The target was the bacterial CRISPR-associated endoribonuclease Cas2, and the site chosen on it poses a mixed chemical problem. A small apolar patch, built around Phe28, Val44 and Ala48, lies among charged residues of both signs: Arg23 and Arg51 on one side of the ledger, Glu26, Asp27, Glu30 and Glu47 on the other. A binder has to cover the patch while placing its own charges opposite the right partners.

Target sequence: MKATHYLVSYDIADDKRLRKVARIMEDFGERVLYSVFECHLTPVQLEALRRSVEPILDPLEDSVRYYPICERCEKHIEHLGRDKKFLRRKEFEIL

The binder was a nanobody, a single antibody domain that grips through three loops, CDR1 to CDR3. Residues are numbered sequentially along each chain shown.

Starting nanobody: QVQLQESGGGLVQAGGSLRLSCAASGNTDGIVVVGWYRQAPGKEREFVAAIFTVGLTEYADSVKGRFTISRDNAKNTVYLQMNSLKPEDTAVYYCASGNDRYWGQGTQVTVSS

This is the structural model for those sequences.
């Protein structure tokens, strides 16, 4: 099954729920900002992520967004700033 | 933090079956996926199968229909049932968790013709 690049962004009001969601996200992708992960997910993996995260959320206070990134757009992603874990990712993502 | 231990490897004739086990210990809270990978001599490590805490599974095309991944939550153990084994299934099998952050030591599976 083909994987799609996703940007997953969340806003969680409670610290306990936030830590739980963040821990789950570590199993699916790489953190790029405090509450933003980049993931490469097959349809099965996306469904697993949704089923793992969504029951934790308080629908009145929390939100999560899944942004699929097309292959053309993926090549134009730019990175500025902290790069301790992202060795020359520009070469792989831009070219 | 998390230790993974594989077991169940060995020598088996083509067409036979083996069941691999991956026992997890330590701080397993928050781990939502366990997978099996394999590496044959001179080849790159390849994905075999994965199971998610929510019950979904994923298989490599080369093993689909022959291998079954399952989980015993009470024992913190993931199993890989390998049926209809072929010589090309010969490899060291590794279990991994946490987006490949934790790896076991590997268990050898050898399928003779």
């Amino acid at each position: 099954m083909k994987a799609t690049h996703y940007l997953v962004s969340y806003d969680i009001a409670d610290d306990k729920r936030l830590r739980k969601v963040a821990r789950i996200m570590e199993d699916f992708g790489e953190r790029v900002l405090y509450s933003v992960f980049e993931c490469h997910l097959t349809p099965v993996q996306l469904e697993a992520l949704r089923r793992s995260v969504e029951p934790i959320l308080d629908p009145l206070e929390d939100s999560v967004r899944y942004y699929p990134i097309c292959e053309r757009c993926e090549k134009h992603i730019e990175h500025l700033g902290r790069d301790k874990k992202f060795l020359r990712r520009k070469e792989f993502e831009i070219l | 933090q998390v230790q993974l231990q594989e077991s169940g490897g060995g020598l088996v004739q083509a067409g036979g079956s083996l069941r691999l086990s991956c026992a997890a210990s330590g701080n397993t809270d928050g781990i939502v996926v366990v997978g099996w990978y394999r590496q044959a001599p001179g080849k790159e490590r390849e994905f075999v199968a994965a199971i998610f805490t929510v019950g979904l599974t994923e298989y490599a095309d080369s093993v689909k229909g022959r291998f079954t991944i399952s989980r015993d939550n009470a024992k913190n153990t993931v199993y890989l049932q390998m049926n209809s084994l072929k010589p090309e299934d010969t490899a060291v099998y590794y279990c991994a968790s946490g987006n490949d952050r934790y790896w076991g030591q590997g268990t050898q599976v050898t399928v003779s013709s």

In the starting model, CDR2 covered the apolar patch with Phe52, Val54 and Leu56, while its Glu58 hydrogen-bonded to the target's Thr42 and Gln45. CDR1 lay along Asp27 and Phe28, and Arg101 of CDR3 formed a salt bridge with Asp27. Structures and binding effects alike were computed, not measured; they are plausible, but only predictions.

Each mutant below was compared with the baseline, the best design up to that point.

### Mutant 1: Asp29Glu and Val54Phe

In CDR1, Asp29 made only slight contact with the target's Arg23. In CDR2, Val54 sat against Ala48 and Arg51. The replacements lengthened the first side chain and put a bulky aromatic ring in place of the second.

Asp29Glu with Val54Phe — predicted call: worse. The starting design remained the baseline. The model settled on no reliable pose, so there were no new contacts to read. Phenylalanine is much larger than valine and may not have fitted, though the pair cannot be separated.

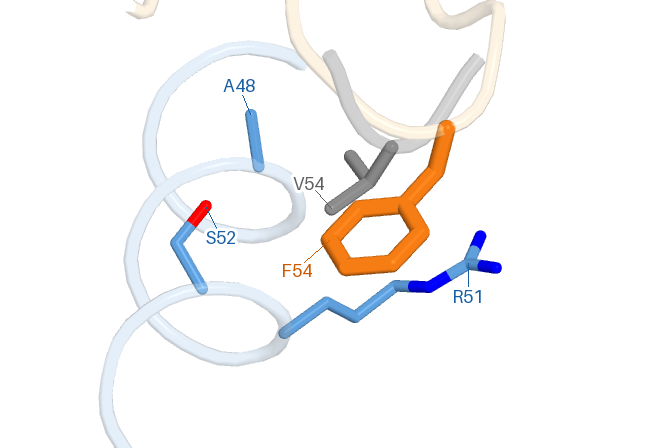
Close-up of Val54Phe, with the target's Ala48, Arg51 and Ser52. In every panel, a dashed line is a polar contact in that particular model; some don't hold up in repeat predictions, and the text doesn't count them.

### Mutant 2: Leu56Tyr and Arg101Asp

Leu56 in CDR2 lay against the target's Glu47, Ala48 and Arg51. Arg101 in CDR3 paired with Asp27 and hydrogen-bonded to the backbone of Glu26, despite having the like-charged Arg23 nearby.

The Leu56Tyr and Arg101Asp mutant should, by prediction, bind the target far less avidly than the baseline, which stayed in place. Its pose was unreliable. A likely contributor was the reversed charge: aspartate would face the target's acidic Glu26 and Asp27 where arginine had attracted them. The share due to Leu56Tyr is unknown.

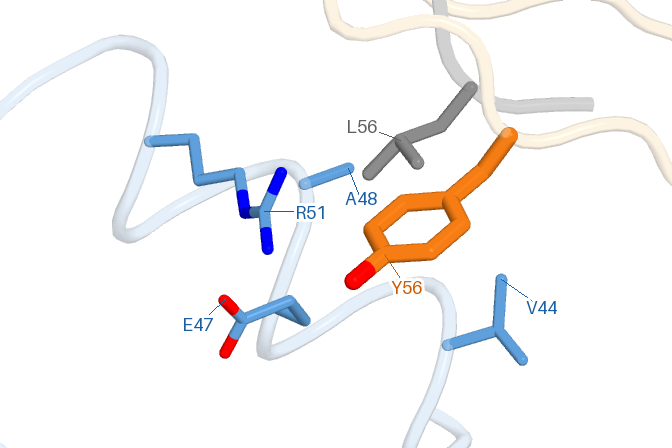
Close-up of Leu56Tyr, with the target's Val44, Glu47, Ala48 and Arg51.

### Mutant 3: Val54Pro and Glu58Ser

Val54 was changed again, this time to rigid proline. Glu58, at the far end of CDR2, hydrogen-bonded to the target's Thr42 and Gln45 and also lay against Val44.

Binding to the target under Val54Pro and Glu58Ser was predicted to be badly impaired, and the baseline did not change. No dependable pose emerged. Serine is shorter than glutamate and uncharged, so it probably could not replace those hydrogen bonds, but the proline may have done harm as well.

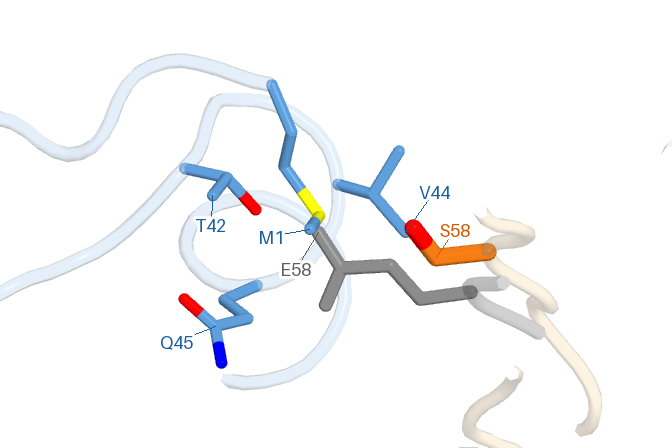
Close-up of Glu58Ser, with the target's Met1, Thr42, Val44 and Gln45.

### Mutant 4: Val54Leu

This replacement stood alone. It kept position 54 apolar and made the side chain slightly larger, facing the same Ala48 and Arg51 of the target.

Val54Leu in the binder was expected to lower affinity for the target sharply, so the baseline was kept. Again the model gave no trustworthy pose. Since leucine is as greasy as valine, the inference is that size mattered here and that there was little room to spare.

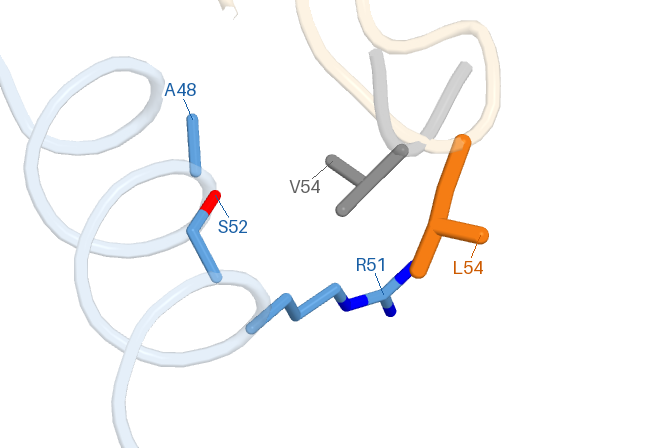
Close-up of Val54Leu, with the target's Ala48, Arg51 and Ser52.

### Mutant 5: Gly30Glu and Asn99Tyr

Gly30 in CDR1 came only marginally near the target's Arg23 and Asp27. Asn99 in CDR3 rested against Asp27.

From what the model said, Gly30Glu with Asn99Tyr likely had no real effect on binding, and the baseline was not replaced. Glu30 now lay against Arg23, with a hydrogen bond from its backbone. Tyr99, however, hardly met Asp27, and Arg101 lost its hydrogen bond to the backbone of Glu26. Gains and losses may simply have offset each other.

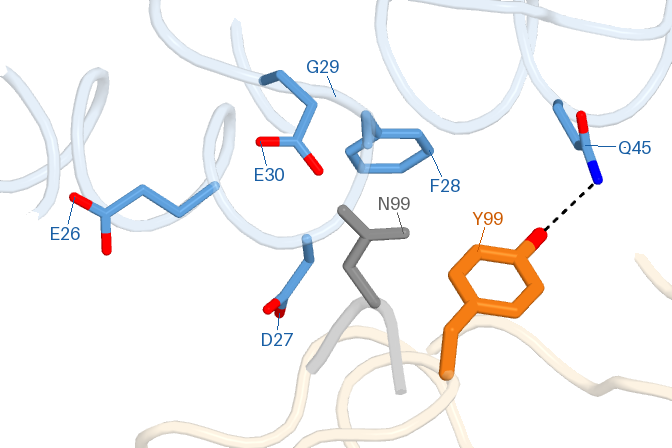
Close-up of Asn99Tyr, with the target's Glu26, Asp27, Phe28, Gly29, Glu30 and Gln45.

### Mutant 6: Val54Asn and Tyr102Lys

Val54, still set against the target's Ala48 and Arg51, was replaced by a polar residue. Tyr102, near the end of CDR3, had no steady contact with the target.

The Val54Asn and Tyr102Lys variant looked, in the prediction, like a much worse binder than the baseline, which stood. There was no reliable pose. Asparagine is a poor substitute for an apolar side chain against Ala48, which may explain part of the drop; the lysine's part is unresolved.

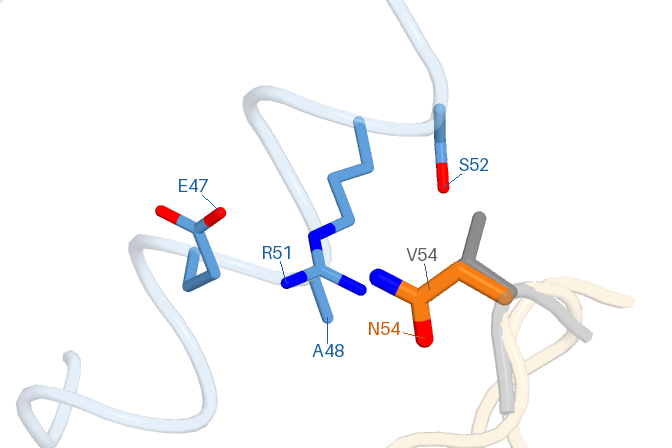
Close-up of Val54Asn, laid onto the earlier design's pose, with the target's Glu47, Ala48, Arg51 and Ser52.

### Mutant 7: Phe52Asn and Leu56Ile

Phe52 covered the target's Phe28, Gln45 and Ala48, and Leu56 covered Glu47, Ala48 and Arg51. One replacement removed an aromatic ring; the other only changed where an apolar side chain branches.

Phe52Asn with Leu56Ile — predicted call: far worse. The baseline held, and the mutant had no settled pose. Losing the large apolar ring beside Phe28 and Ala48 is the likelier cause, although Leu56Ile was never tested alone.

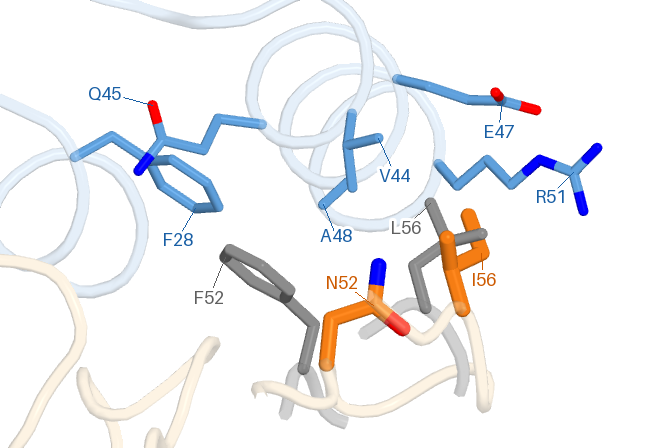
Close-up of Leu56Ile and Phe52Asn, with the target's Phe28, Val44, Gln45, Glu47, Ala48 and Arg51.

### Mutant 8: Asp29Lys and Gly30Arg

Both CDR1 positions made slight contact with the target's Arg23, and Gly30 also approached Asp27. The replacements brought in two positive charges.

The Asp29Lys and Gly30Arg mutant should, by prediction, bind the target less avidly than the baseline, which was retained. Its pose could not be trusted. Repulsion between the new positive charges and Arg23 is a plausible reason.

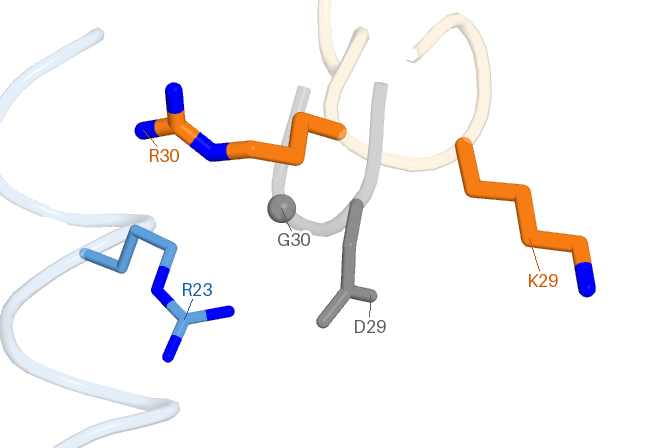
Close-up of Gly30Arg and Asp29Lys, with the target's Arg23.

### Mutant 9: Val32Ala and Val54Gly

Val32 in CDR1 lay against the target's Asp27 and Phe28, and its backbone hydrogen-bonded to Asp27. Val54 held its usual place by Ala48 and Arg51. Both side chains were cut back.

Binding to the target under Val32Ala and Val54Gly was predicted to be severely impaired, and the baseline stayed. No firm pose was found. Glycine has no side chain to cover Ala48, which may account for much of the loss, but this pair alone could not settle it.

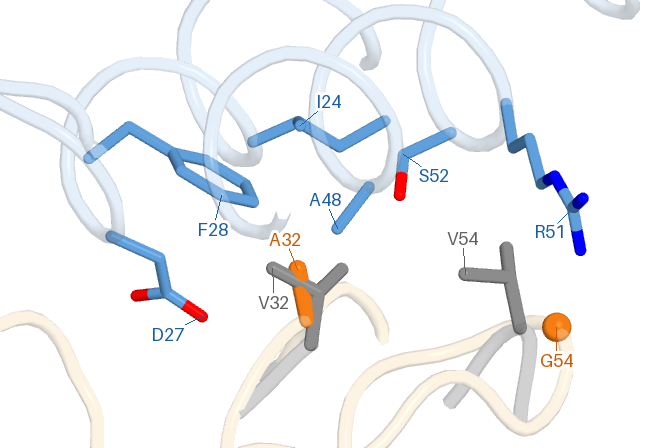
Close-up of Val32Ala and Val54Gly, with the target's Ile24, Asp27, Phe28, Ala48, Arg51 and Ser52.

### Mutant 10: Val32Ala and Val34Met

Val32Ala returned with a different partner. Val34, also in CDR1, had no steady contact with the target.

Val32Ala with Val34Met in the binder was expected to raise affinity for the target, and this mutant became the new baseline. Ala32 kept the backbone hydrogen bond to Asp27 and the contacts with Asp27 and Phe28. Met34 still touched nothing steadily, while Val54 now also reached Ser52. That small gain hardly explains the improvement, and the two replacements were not separated.

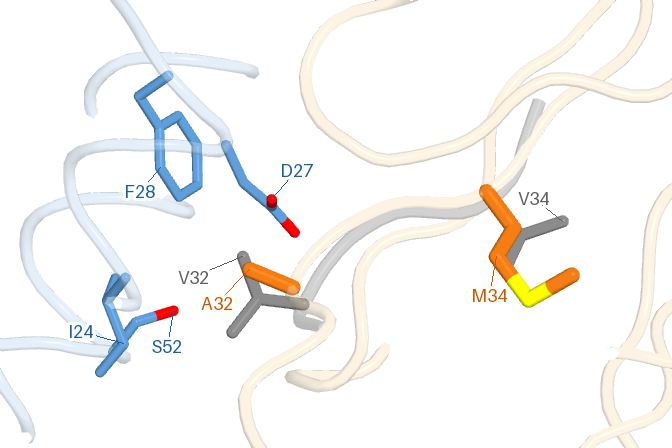
Close-up of Val32Ala and Val34Met, with the target's Ile24, Asp27, Phe28 and Ser52.

### Mutant 11: Asp100Ser

Asp100 in CDR3 had no steady contact with the target. The replacement removed its negative charge.

From what the model said, Asp100Ser likely enhanced binding, and it was carried forward as the baseline. Ser100 made no steady contact either. Elsewhere, Leu56 gained contact with Val44 while Glu58 lost contact with Thr42. These shifts do not explain the result.

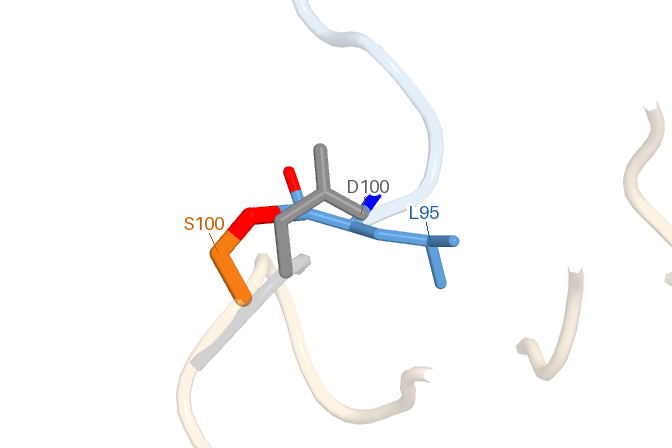
Close-up of Asp100Ser, with the target's Leu95.

### Mutant 12: Gly30Ile and Thr57Val

Gly30 now came slightly near the target's Arg23, Ile24 and Asp27. Thr57 in CDR2 just reached Val44.

The Gly30Ile and Thr57Val variant looked, by prediction, like a worse binder than the baseline, which remained. Ile30 lay against Arg23, and Val57 touched Val44 no more than threonine had. Arg101 even gained a salt bridge with Glu26. An apolar side chain offers little to a charged arginine, but the contacts give no clear reason for the loss.

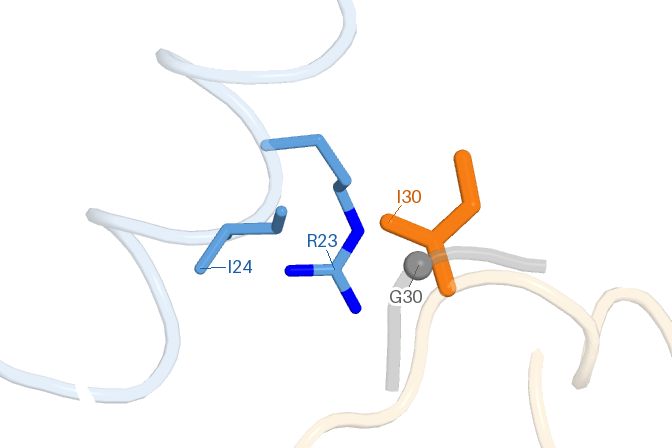
Close-up of Gly30Ile, with the target's Arg23 and Ile24.

### Mutant 13: Gly98Asp and Ser100Ile

Gly98 in CDR3 passed close to the target's Glu26 and Asp27 with little real contact. Ser100 touched nothing steadily.

Gly98Asp with Ser100Ile — predicted call: far worse. The baseline was unchanged, and the mutant's pose was unreliable. A negative charge placed near Glu26 and Asp27 would probably be repelled, though the isoleucine may also have contributed.

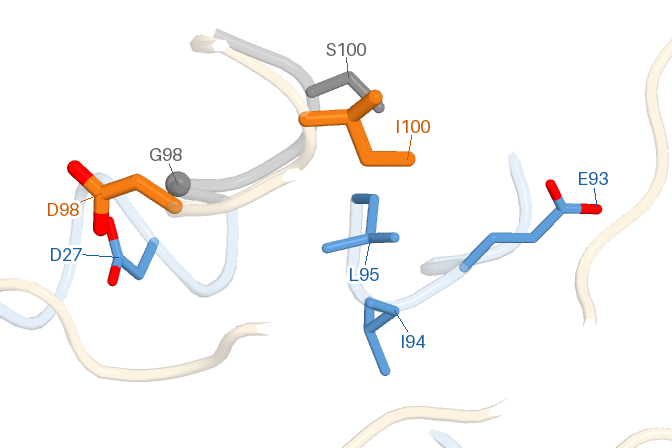
Close-up of Ser100Ile and Gly98Asp, laid onto the earlier design's pose, with the target's Asp27, Glu93, Ile94 and Leu95.

### Mutant 14: Gly35Asp and Gly98Asn

Position 98 was changed again, now to a polar but uncharged residue. Gly35, at the end of CDR1, only grazed the target's Ile94.

The Gly35Asp and Gly98Asn mutant should, by prediction, bind the target more avidly than the baseline, and it took over that role. The pose shifted. Asn98 hydrogen-bonded to Asp27, Arg101 gained a salt bridge with Glu26, and Asn99 met Gly29. Val54 lost a backbone hydrogen bond to Arg51. Asn98 probably helped by engaging Asp27 without adding charge; Asp35 had no steady contact, and its share is unknown.

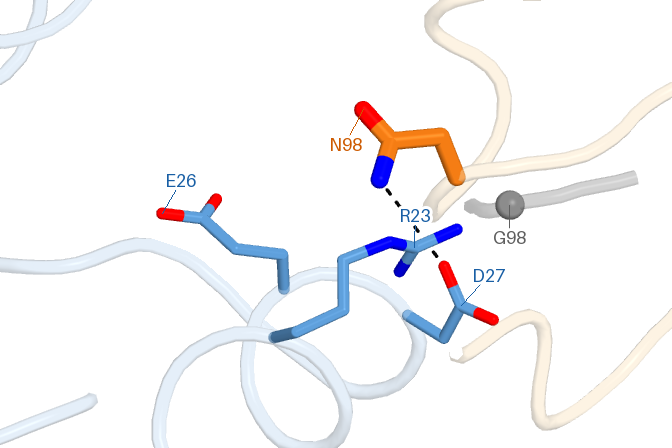
Close-up of Gly98Asn, with the target's Arg23, Glu26 and Asp27.

### Mutant 15: Leu56Tyr and Thr57Val

Leu56 now covered the target's Val44, Glu47, Ala48 and Arg51. Thr57 still just reached Val44.

Binding to the target under Leu56Tyr and Thr57Val was predicted to be impaired, so the baseline stayed. Tyr56 kept all four contacts and added a hydrogen bond to Arg51, yet Arg101 lost its salt bridge with Glu26 and Glu58 lost contact with Thr42. The local gain apparently did not cover those losses.

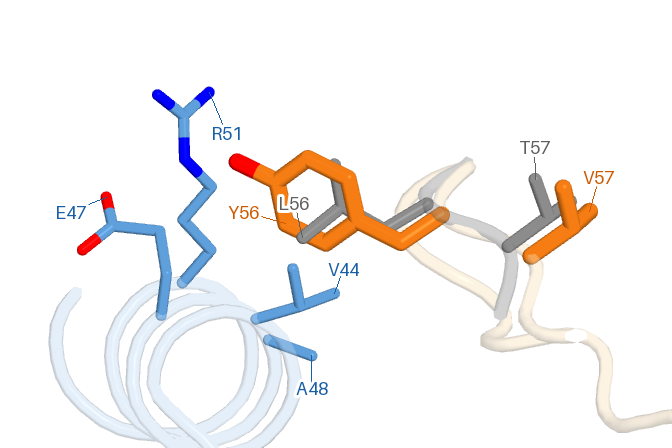
Close-up of Leu56Tyr and Thr57Val, with the target's Val44, Glu47, Ala48 and Arg51.

### Mutant 16: Gly30Glu

This replacement was now tried alone. Gly30 still had only slight contact with the target's Arg23, Ile24 and Asp27.

Gly30Glu in the binder was expected to lower affinity for the target, and the baseline was kept. Glu30 reached Lys20 and Arg23, a sensible match of charges, but Val33 lost its backbone hydrogen bond to Asp27. That loss may have outweighed the gain.

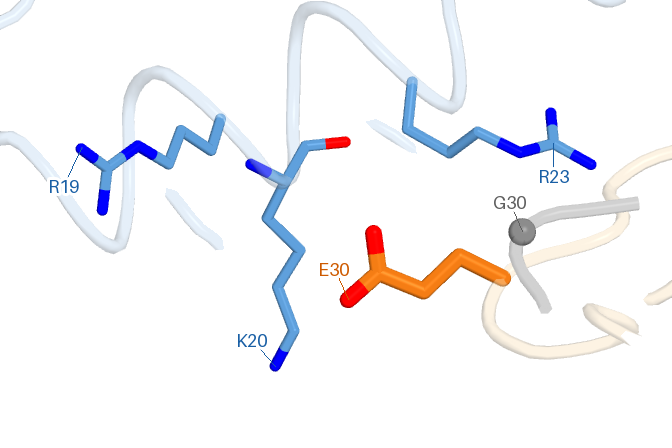
Close-up of Gly30Glu, with the target's Arg19, Lys20 and Arg23.

### Mutant 17: Gly30Phe and Thr57Ser

Gly30 was replaced by a large aromatic residue, and Thr57, at the edge of Val44, by a smaller polar one.

From what the model said, Gly30Phe with Thr57Ser likely diminished binding, leaving the baseline as it was. Phe30 lay against the target's Lys20 and Arg23, and Ser57 still just reached Val44. Val33 exchanged its contact with Asp27 for one with Phe28, and Asp29 lost its backbone hydrogen bond to Arg23. The new contact at position 30 seemingly did not repay that disturbance.

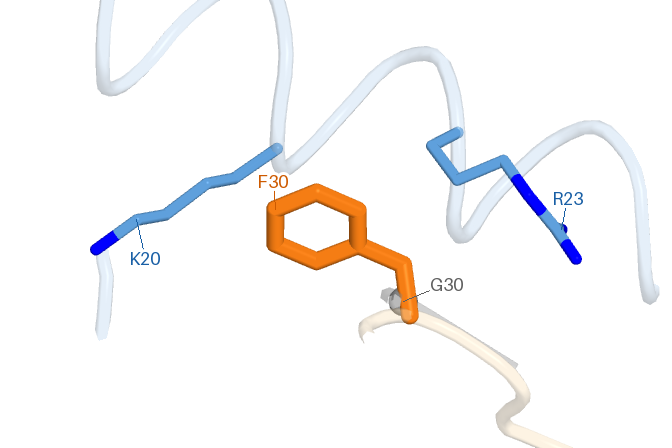
Close-up of Gly30Phe, with the target's Lys20 and Arg23.

### Mutant 18: Tyr102Phe

Tyr102 had no steady contact with the target. The replacement removed only its hydroxyl group.

The Tyr102Phe variant looked, by prediction, like neither a better nor a worse binder than the baseline, which therefore stood. Phe102 made no steady contact either, so a neutral result fits.

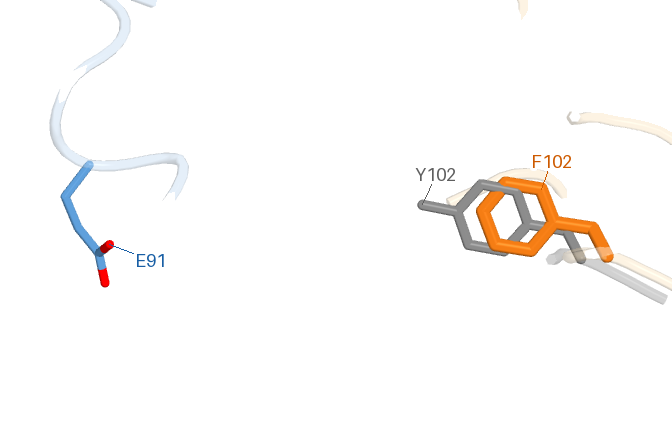
Close-up of Tyr102Phe, with the target's Glu91.

### The final design

The best design was mutant 14, which carried Val32Ala, Val34Met, Gly35Asp, Gly98Asn and Asp100Ser. It was predicted to bind far better than the starting nanobody.

Final nanobody: QVQLQESGGGLVQAGGSLRLSCAASGNTDGIAVMDWYRQAPGKEREFVAAIFTVGLTEYADSVKGRFTISRDNAKNTVYLQMNSLKPEDTAVYYCASNNSRYWGQGTQVTVSS

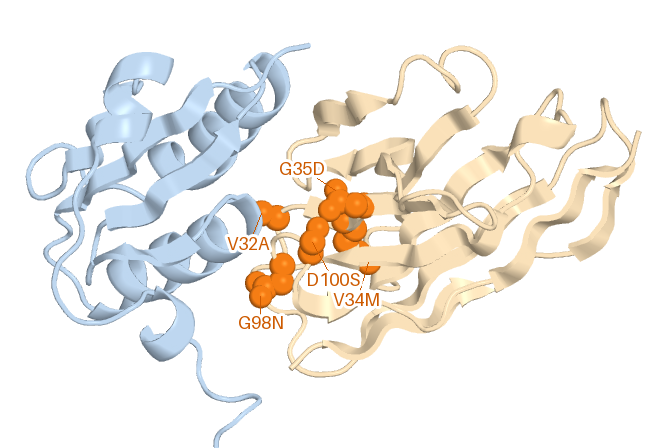
The whole final complex, with the target in pale blue, the binder in pale orange and the side chains that differ from the start as orange spheres.

### What this target wants from a binder

The predictions favor an apolar CDR2 over the target's Phe28, Val44 and Ala48. Position 54 gave the most consistent signal: valine was kept, while leucine alone was much worse, and phenylalanine, proline, asparagine and glycine all sat in losing pairs. Phe52 and Leu56 also look worth keeping, though their replacements were tested only in pairs. At position 32, alanine sufficed beside Asp27 and Phe28.

Around the patch, charge appears to decide. Arg101 suits the acidic group of Glu26, Asp27 and Glu30, and Glu58 suits Thr42 and Gln45; the one replacement tried at each came in a far worse pair. Position 98 seems to want a polar, neutral side chain such as asparagine, and aspartate there is best avoided.

Gly30 is best left alone on the final framework: new side chains there touched Arg23 without any predicted benefit. Extra positive charge near Arg23 also looks unwise. Finally, Asp100Ser was predicted to help without touching the target, a reminder that contacts do not explain everything.